# Side-chain changes in a nanobody against a putative Se/S carrier protein-like domain

A methionine on a helix of the target, one turn from a valine and a threonine, marked the site examined here, which extended onto neighbouring β-strands. The target was a putative Se/S carrier protein-like domain-containing protein from Bacillota, and the sequence used may be a single domain of it. The binder was a 122-residue nanobody (VHH). All structures and binding outcomes were computed, and none was measured in the laboratory.

Target sequence: MCFYVSSVTNAMRGKAVLEQNRICSYISRSTDDTIKNGCGYCLLVTSDFEKAEALLRSVGIRIRGSKQMNDAL

Starting nanobody: QVQLQESGGGLVQAGDSLRLSCTTSGSPFSNLAMGWFRQAPGEEREFGASILWGGGTYYADSVKGRFTISRDNAKNTVYLQMNSLKAEDTAVYYCAAVELVSRNRYRAEMYWGQGTQVTVSS

The predicted pose of the binder on its target:
């Protein structure tokens, strides 16, 4: 599951809170053209998607969208 | 690999100022977005401030107006100027960096320093 965030600052914040709660995540560049300005960031979360979303929102991180990813490598 | 070394922590009194430094190596500094996080005893690590590649700065509400992040590209160093310190600012302060990776990788790499202790006595 990819959680789209608007900045690298929010990606850093999200990864930090998820790590503290033992949820594995990666900061990834978004190539999705539905996001204005062409470039964005996502938090790639590999498990615990509902908990991860709740944690991100609990620290005030705005999730601009999410997408199920079939290419998790 | 990017290496981060914090310095400047210590014991101070409420109302004092303190400046933290974080020196970087292992990647061109221009490729790094930098941040400061802090972790109080028994608490989760919390965002403090960030400075992006173009110089844009961001602050948590709890430190806005009191803390200033800056970067010195000639010294590969990011600073956190902490003014009007309060007891609740007591924490280990961590430098963090996000490195831009080349087009042949999807993931930006994130790195942490070892942390520097700041203790504010009342």
């Amino acid at each position: 599951m990819c959680f789209y965030v608007s900045s690298v600052t929010n990606a850093m914040r999200g990864k930090a809170v998820l790590e503290q709660n033992r949820i594995c995540s990666y900061i990834s560049r978004s190539t999705d053209d539905t996001i204005k300005n062409g470039c964005g960031y996502c938090l790639l979360v590999t498990s615990d998607f509902e908990k991860a979303e709740a944690l991100l929102r609990s620290v005030g991180i705005r999730i601009r969208g999410s997408k199920q990813m079939n290419d998790a490598l | 690999q990017v290496q981060l070394q914090e310095s400047g922590g210590g014991l101070v009194q409420a109302g004092d100022s303190l400046r933290l430094s974080c020196t970087t190596s292992g990647s061109p500094f221009s490729n790094l977005a930098m941040g400061w996080f802090r972790q109080a005893p028994g608490e989760e690590r919390e965002f403090g401030a960030s400075i992006l590649w173009g110089g844009g700065t961001y602050y948590a509400d709890s430190v806005k107006g009191r803390f200033t992040i800056s970067r010195d590209n000639a010294k590969n160093t990011v600073y956190l100027q902490m003014n009007s310190l309060k007891a609740e600012d007591t924490a280990v302060y961590y430098c963090a960096a996000v490195e831009l990776v080349s087009r042949n990788r999807y993931r930006a790499e994130m790195y942490w320093g070892q942390g520097t202790q700041v203790t504010v006595s009342s």

Residues were numbered sequentially along each chain, not by an antibody scheme. In the starting model, the nanobody's framework residues Phe37, Phe47 and Trp112 lay against the helical face around the target's Met12. CDR2 met the target's Val8 and Thr9, while CDR3 ran from the helix to the strand spanning Tyr26 to Arg29. Every change was made in the nanobody, and each variant was built on and compared with the incumbent, the best design up to that point.

## Gly35Asp

Gly35Asp sharply reduced predicted binding. Gly35, in CDR1, had only grazed the target's Met12, and the variant could not be placed reliably on the target. A carboxylate may have been too large and too polar for the space beside this hydrophobic side chain.

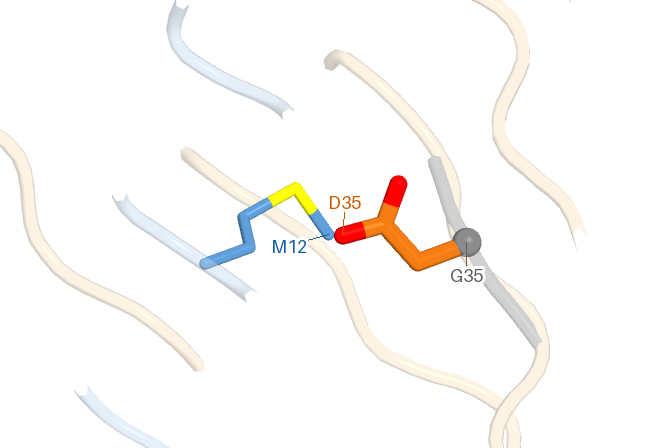
Gly35Asp laid onto the earlier pose near target Met12, with the old residue gray, the new side chain orange and target residues blue. In every panel, a dashed line is a polar contact in that particular model; only those that persist from model to model count as bonds in the text.

## Ser50Val + Leu100Val

With Ser50Val + Leu100Val, computed binding went down steeply, and no dependable pose emerged. Ser50 in CDR2 had rested against the target's Thr9 and hydrogen-bonded to it, which a valine side chain cannot do. Leu100 in CDR3 had only brushed target Arg29 and Tyr41. The missing hydroxyl was a plausible cause, although the two changes were not separated.

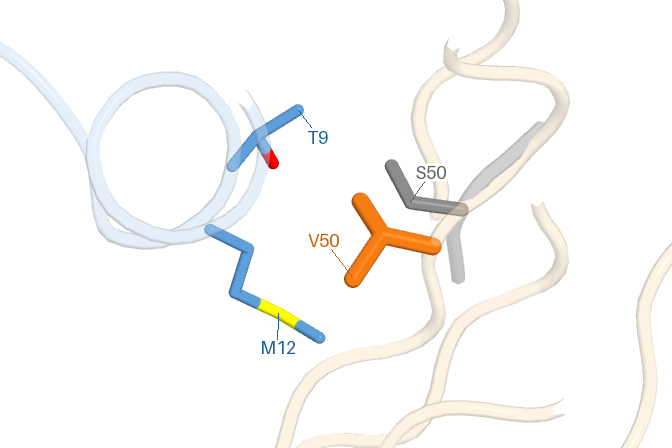
Ser50Val with target Thr9 and Met12.

## Ser50Glu

Ser50Glu was predicted to impair binding severely, and the model of the complex was unreliable. Glutamate can accept hydrogen bonds, but its length and charge probably fitted poorly where the short, neutral serine had met the target's Thr9.

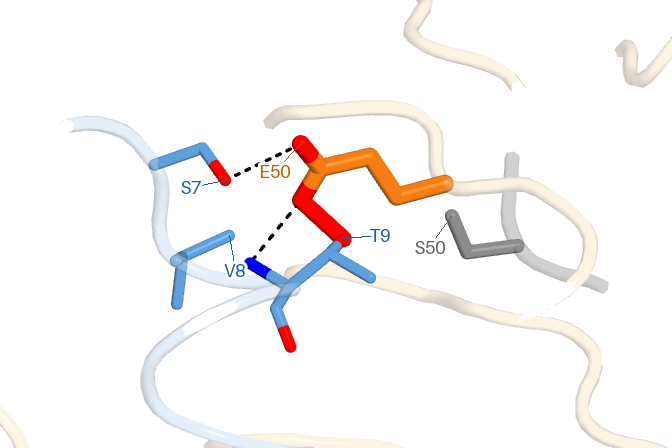
Ser50Glu with target Ser7, Val8 and Thr9.

## Tyr58Asp

Tyr58Asp improved predicted binding and became the incumbent. The CDR2 tyrosine had made only marginal contact with the target's Thr9, whereas aspartate sat against it. Elsewhere, nanobody Val98 exchanged contact with target Val8 for Ile27, Trp112 gained a hydrogen bond to target Glu19, and Arg45 lost its packing against target Gln20. Removing the bulky ring may have let the nanobody settle differently on the helix.

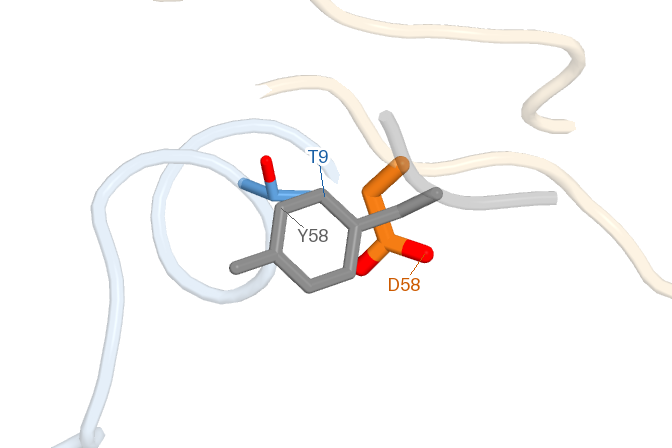
Tyr58Asp with target Thr9.

## Arg107Trp

Arg107Trp left predicted binding essentially unchanged and was not retained. The CDR3 arginine had leaned on the target's Tyr26, and tryptophan extended this contact to target Ser28 and Leu44. Nanobody Val98, however, lost contact with target Ile27, which may have offset the wider coverage.

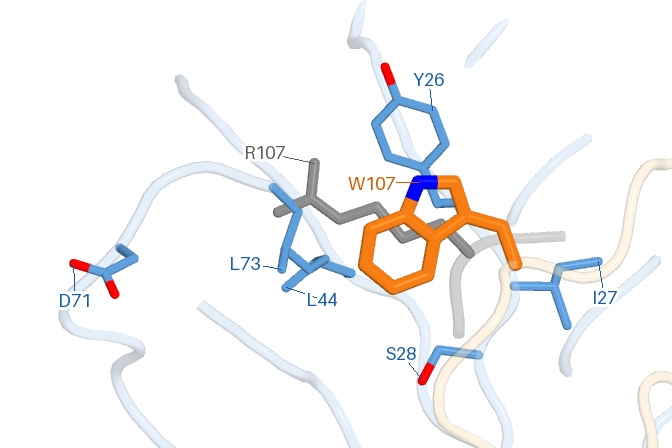
Arg107Trp with target Tyr26, Ile27, Ser28, Leu44, Asp71 and Leu73.

## Ala108Leu

With Ala108Leu, computed binding went up, and the change was carried forward. Like alanine, the CDR3 leucine touched the target's Ile27 and formed a main-chain hydrogen bond with it, but it also reached target Tyr41. The longer side chain appeared to fill hydrophobic space without disturbing the backbone pairing. Nanobody Val98 regained target Val8, and Glu44 settled against target Gln20 as Arg45 lost a backbone hydrogen bond to it.

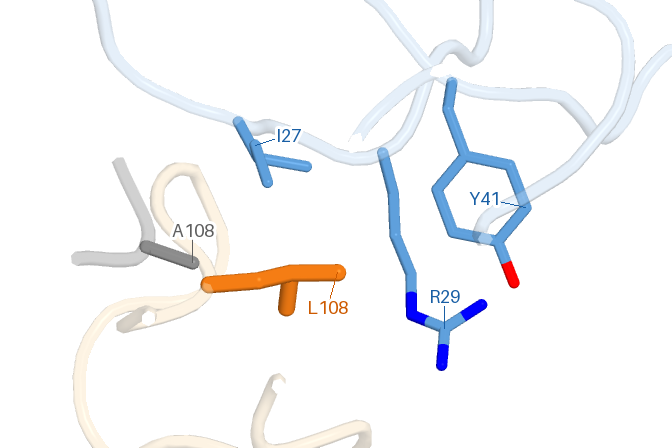
Ala108Leu with target Ile27, Arg29 and Tyr41.

## Ser50Asn + Arg107Thr

Predicted binding was reduced by Ser50Asn + Arg107Thr. Asn50 preserved the hydrogen bond and packing with the target's Thr9, and Thr107 still met target Tyr26, so the direct contacts did not explain the result. Nanobody Val98 and Leu100 lost contact with target Ile27 and Val8, respectively, suggesting a looser CDR3 fit that could not be assigned to either change.

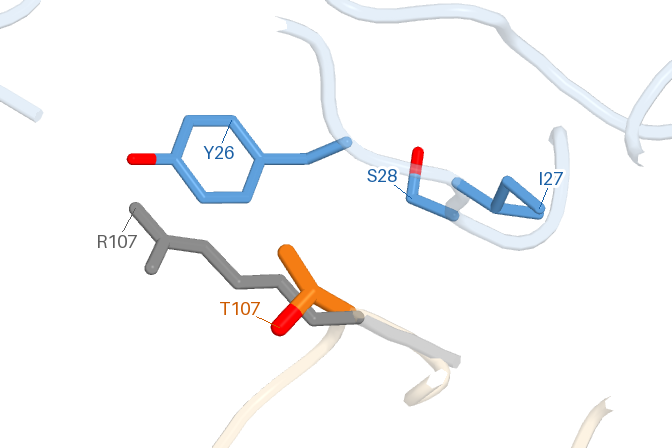
Arg107Thr with target Tyr26, Ile27 and Ser28.

## Val98Ile + Tyr106Arg

Val98Ile + Tyr106Arg greatly reduced predicted binding, and the nanobody shifted on the target. Val98 in CDR3 had bridged the target's Val8, Met12 and Ile27, whereas isoleucine met Met12, Arg13 and Ala16. Tyr106 had skimmed the target strand from Ile27 to Arg29, and arginine found no stable partner. Nanobody Ala33 and Leu100 also left target Val8, and Phe37 left target Arg13. Crowding at position 98 or repulsion between Arg106 and target Arg29 could have contributed.

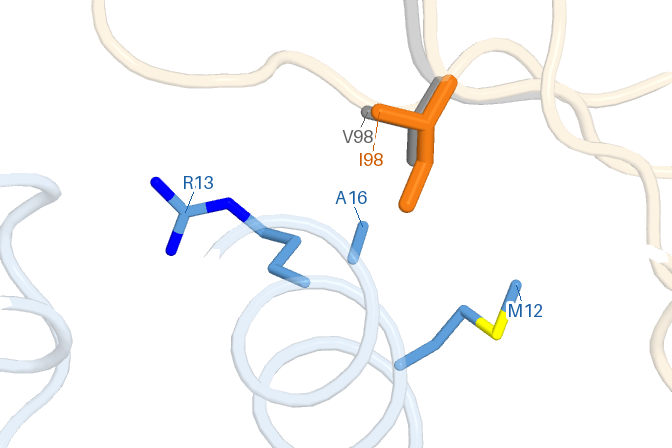
Val98Ile with target Met12, Arg13 and Ala16, the old binder laid onto the new pose.

## Leu108Gly

Leu108Gly caused a large fall in computed binding. Glycine lost both the backbone hydrogen bond to the target's Ile27 and the contact with Tyr41, remaining only loosely near Tyr26 and Ile27. Nanobody Val98 and Leu100 also gave up hydrophobic contacts, and gains by Arg45 and Trp53 did not compensate. Together with Ala108Leu, this suggested that a nonpolar side chain here helped hold CDR3 against the strand.

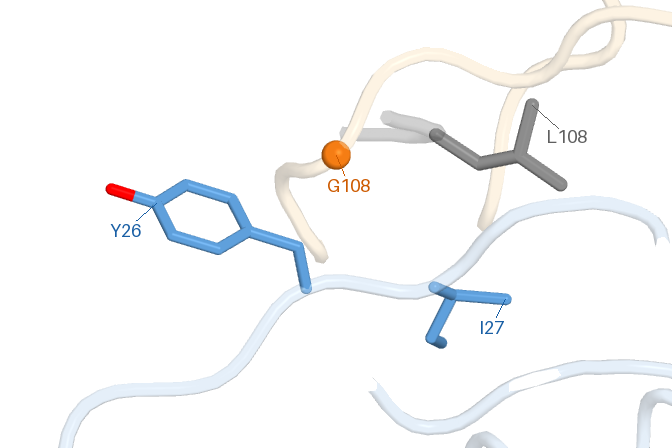
Leu108Gly with target Tyr26 and Ile27, the old binder laid onto the new pose.

## Leu52Trp

Leu52Trp was predicted to impair binding. The CDR2 leucine had lightly touched the target's Val8 and Thr9, and tryptophan made similarly slight contact with Val8 and Tyr41. Meanwhile, nanobody Val98 lost target Ile27 and Leu100 lost target Val8. The indole apparently disturbed nearby packing while adding little of its own.

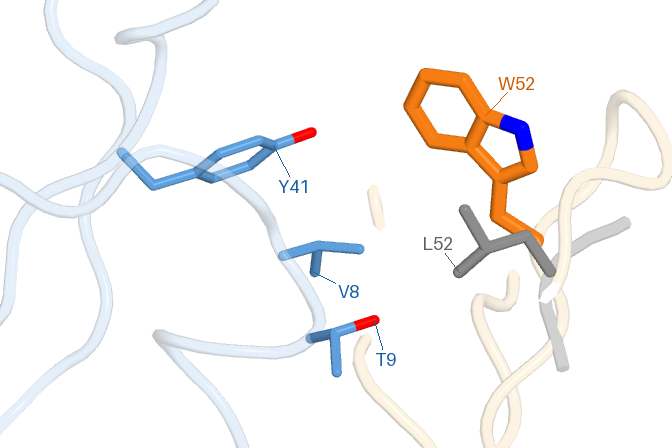
Leu52Trp with target Val8, Thr9 and Tyr41.

## Val98Tyr + Leu108Gln

For Val98Tyr + Leu108Gln, predicted binding was strongly reduced, and no credible placement was obtained. Both original residues had contacted the target's Ile27, with Val98 also reaching Val8 and Met12, and Leu108 reaching Tyr41. Either a large ring or a polar amide might have disrupted this aliphatic cluster.

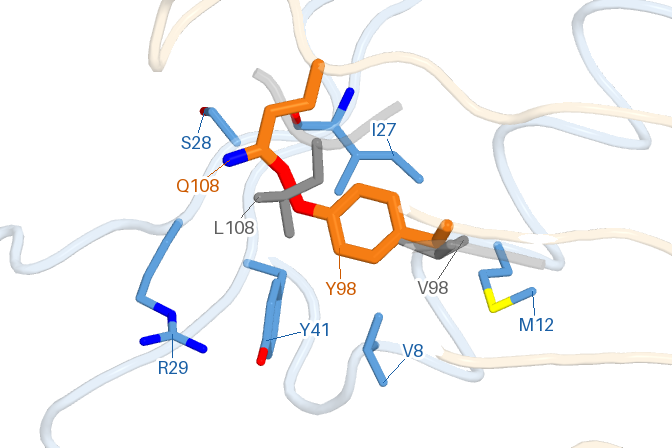
Val98Tyr + Leu108Gln with target Val8, Met12, Ile27, Ser28, Arg29 and Tyr41.

## Ser50His + Leu100Arg

Computed binding dropped sharply with Ser50His + Leu100Arg. Histidine kept a hydrogen bond to the target's Thr9 and added contact with Val8. Leu100 had lain against target Val8 and made a backbone hydrogen bond to Arg29, but arginine retained only a glancing contact with Arg29. Nanobody Ala33, Asp58 and Val98 lost contacts, while Gln39 and Met110 gained some. Bulk at position 50 and like charges meeting at position 100 were both possible causes.

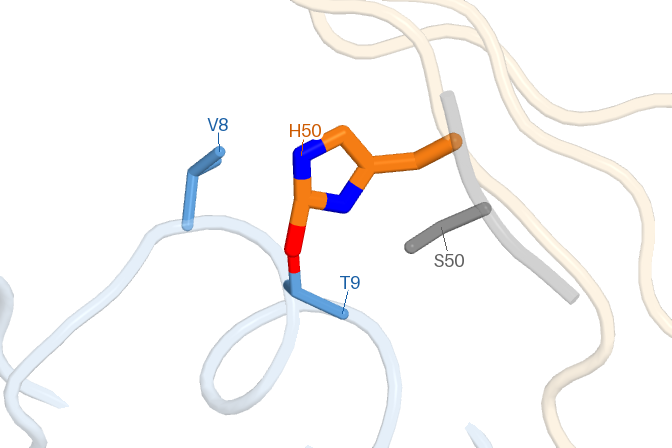
Ser50His with target Val8 and Thr9.

## Asp58Ser

Predicted binding was about the same with Asp58Ser, so aspartate stayed. Serine made only slight contact with the target's Thr9, where aspartate had sat closely. The earlier gain from Tyr58Asp therefore probably owed more to replacing tyrosine with a small residue than to the negative charge.

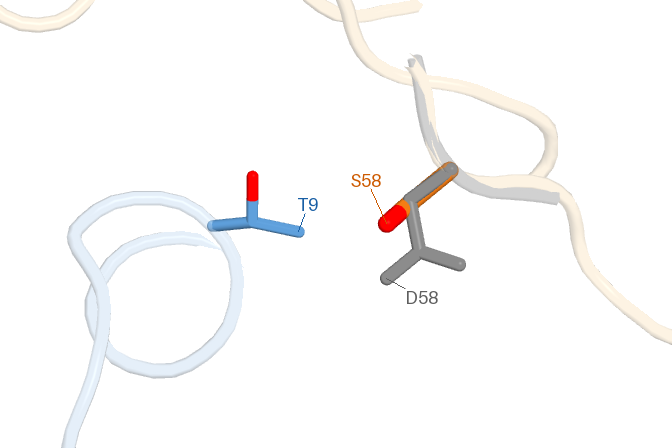
Asp58Ser with target Thr9.

## Tyr106Asp + Arg107Trp

Tyr106Asp + Arg107Trp was predicted to improve binding, and both changes entered the incumbent. Asp106 only brushed the target's Ser28, where tyrosine had loosely followed Ile27 to Arg29, and Trp107 kept the arginine's contact with target Tyr26. These contacts offered no clear explanation. A more negative loop may have suited the nearby target Arg29. Arg107Trp alone had been neutral, but before Ala108Leu was present, so neither change could be credited individually.

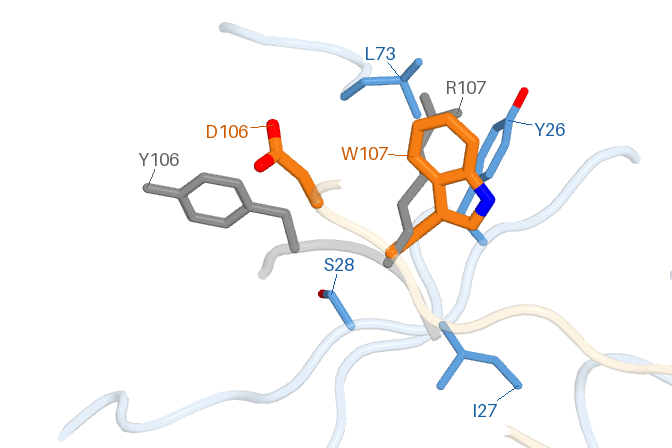
Tyr106Asp + Arg107Trp with target Tyr26, Ile27, Ser28 and Leu73.

## Leu52Trp with Asp106 and Trp107 present

Repeated on the updated incumbent, Leu52Trp reduced predicted binding by a large margin. Tryptophan now rested against the target's Val8, which leucine had only grazed, but nanobody Val98 again lost target Ile27. That loss had also occurred in a neutral variant, so it was at most a partial explanation. In both backgrounds, the ring seemed too bulky for this position.

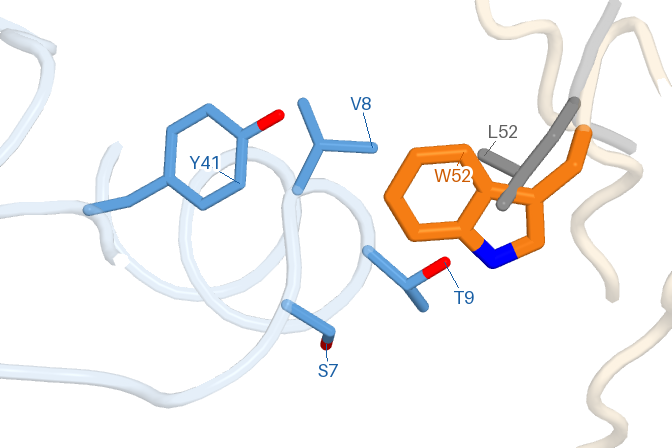
Leu52Trp with target Ser7, Val8, Thr9 and Tyr41.

## Ala33Phe + Leu52Trp

With Ala33Phe + Leu52Trp, computed binding went down. Ala33 in CDR1 had contacted only the target's Val8, whereas phenylalanine covered Val8, Thr9 and Met12, and Trp52 also lay against Val8. Nanobody Ser50 and Asp58 lost their packing against target Thr9, and Glu44 lost target Gln20. The rings appeared to displace existing contacts as they formed new ones.

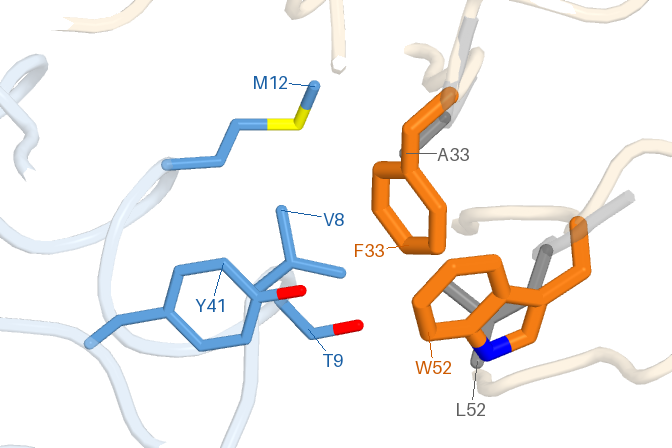
Ala33Phe + Leu52Trp with target Val8, Thr9, Met12 and Tyr41.

## Ala33Phe

Ala33Phe alone also reduced predicted binding. The ring again spread across the target's Val8, Thr9 and Met12, while nanobody Ser50, Val98 and Leu100 lost packing against target Thr9, Ile27 and Val8, respectively. Phenylalanine may have acted as a wedge where alanine had left room for its neighbours.

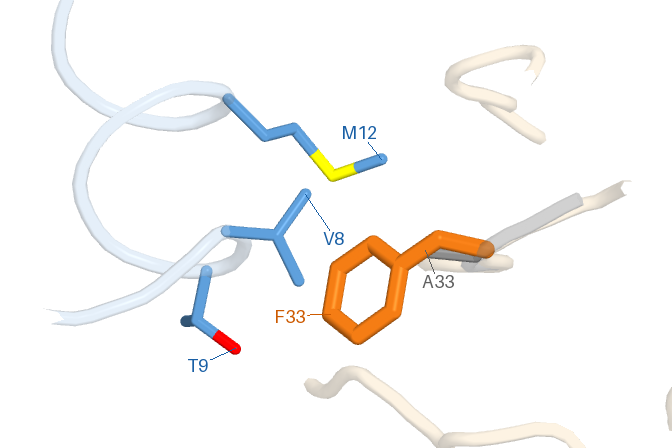
Ala33Phe with target Val8, Thr9 and Met12.

## Ala33Phe + Val98Leu

Ala33Phe + Val98Leu was predicted to weaken binding. Phe33 made the same broad contact, and Leu98 held the target's Met12 and Ile27 but not Val8. Nanobody Ser50 and Leu100 again lost packing, and Arg45 replaced Glu44 as the partner of target Gln20. The result resembled Ala33Phe alone, so leucine provided no evident rescue.

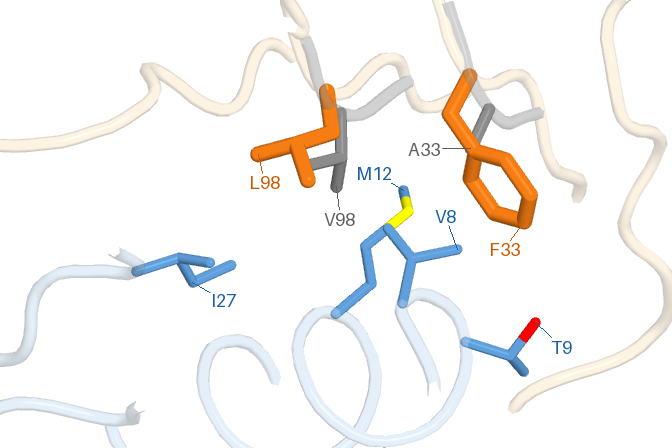
Ala33Phe + Val98Leu with target Val8, Thr9, Met12 and Ile27.

## Val98Leu + Met110Leu

Val98Leu + Met110Leu made no appreciable difference to predicted binding, and the incumbent was kept. Leu98 again contacted the target's Met12 and Ile27 without Val8, which nanobody Leu52 now met more closely. Leu110 in CDR3 reproduced the methionine's contacts with target Met12 and Lys15. The pair was probably tolerated because it preserved aliphatic coverage of the helix.

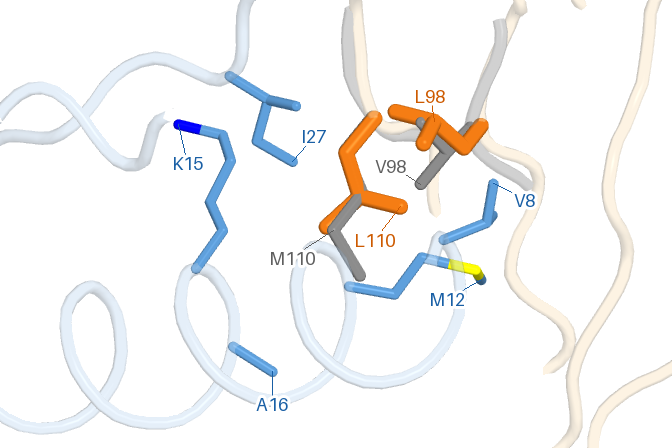
Val98Leu + Met110Leu with target Val8, Met12, Lys15, Ala16 and Ile27.

## Final design and preferences of the site

The best design carried Tyr58Asp + Tyr106Asp + Arg107Trp + Ala108Leu. Its predicted binding was greatly improved over the start, although the modelled interface was only moderately confident.

Final nanobody: QVQLQESGGGLVQAGDSLRLSCTTSGSPFSNLAMGWFRQAPGEEREFGASILWGGGTDYADSVKGRFTISRDNAKNTVYLQMNSLKAEDTAVYYCAAVELVSRNRDWLEMYWGQGTQVTVSS

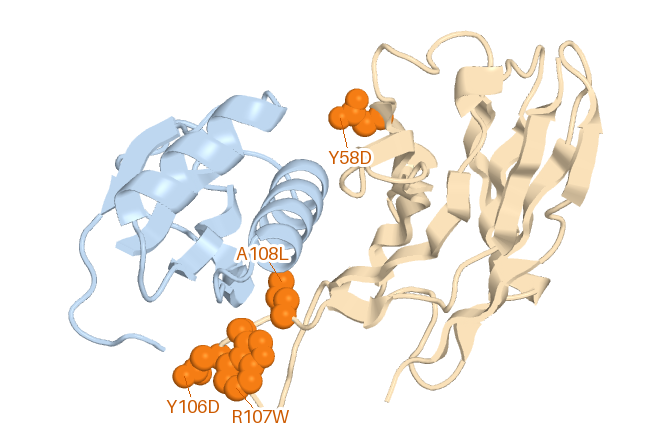
The final complex, with the target pale blue, the nanobody pale orange and side chains that differ from the start as orange spheres.

The predictions favored aliphatic CDR3 side chains across the target's Val8, Met12 and Ile27. Nanobody Val98 bridged this patch, flanked by Leu100 on Val8 and Met110 on Met12, and leucines at 98 and 110 were tolerated together. At position 108, leucine was preferred to alanine or glycine, reaching target Tyr41 while its backbone paired with Ile27. Trp107 against target Tyr26 was favored in combination with Asp106. The nanobody's Phe37, Phe47 and Trp112 covered the helix, and its Glu44 hydrogen-bonded to target Asn21, but these framework positions were never varied.

Around the target's Val8, Thr9 and Met12, the predictions favored small nanobody residues: Ala33, Gly35, a hydrogen-bonding Ser50, and aspartate or serine at 58. They argued against large aromatic rings at 33 and 52, acids at 35 and 50, and glycine at 108. Arginine at 100 or 106, isoleucine or tyrosine at 98, and glutamine at 108 were also disfavored, though only in paired changes. Overall, added bulk improved predicted binding where it extended the packing on the target's strands at position 108, and reduced it where it appeared to crowd the helix.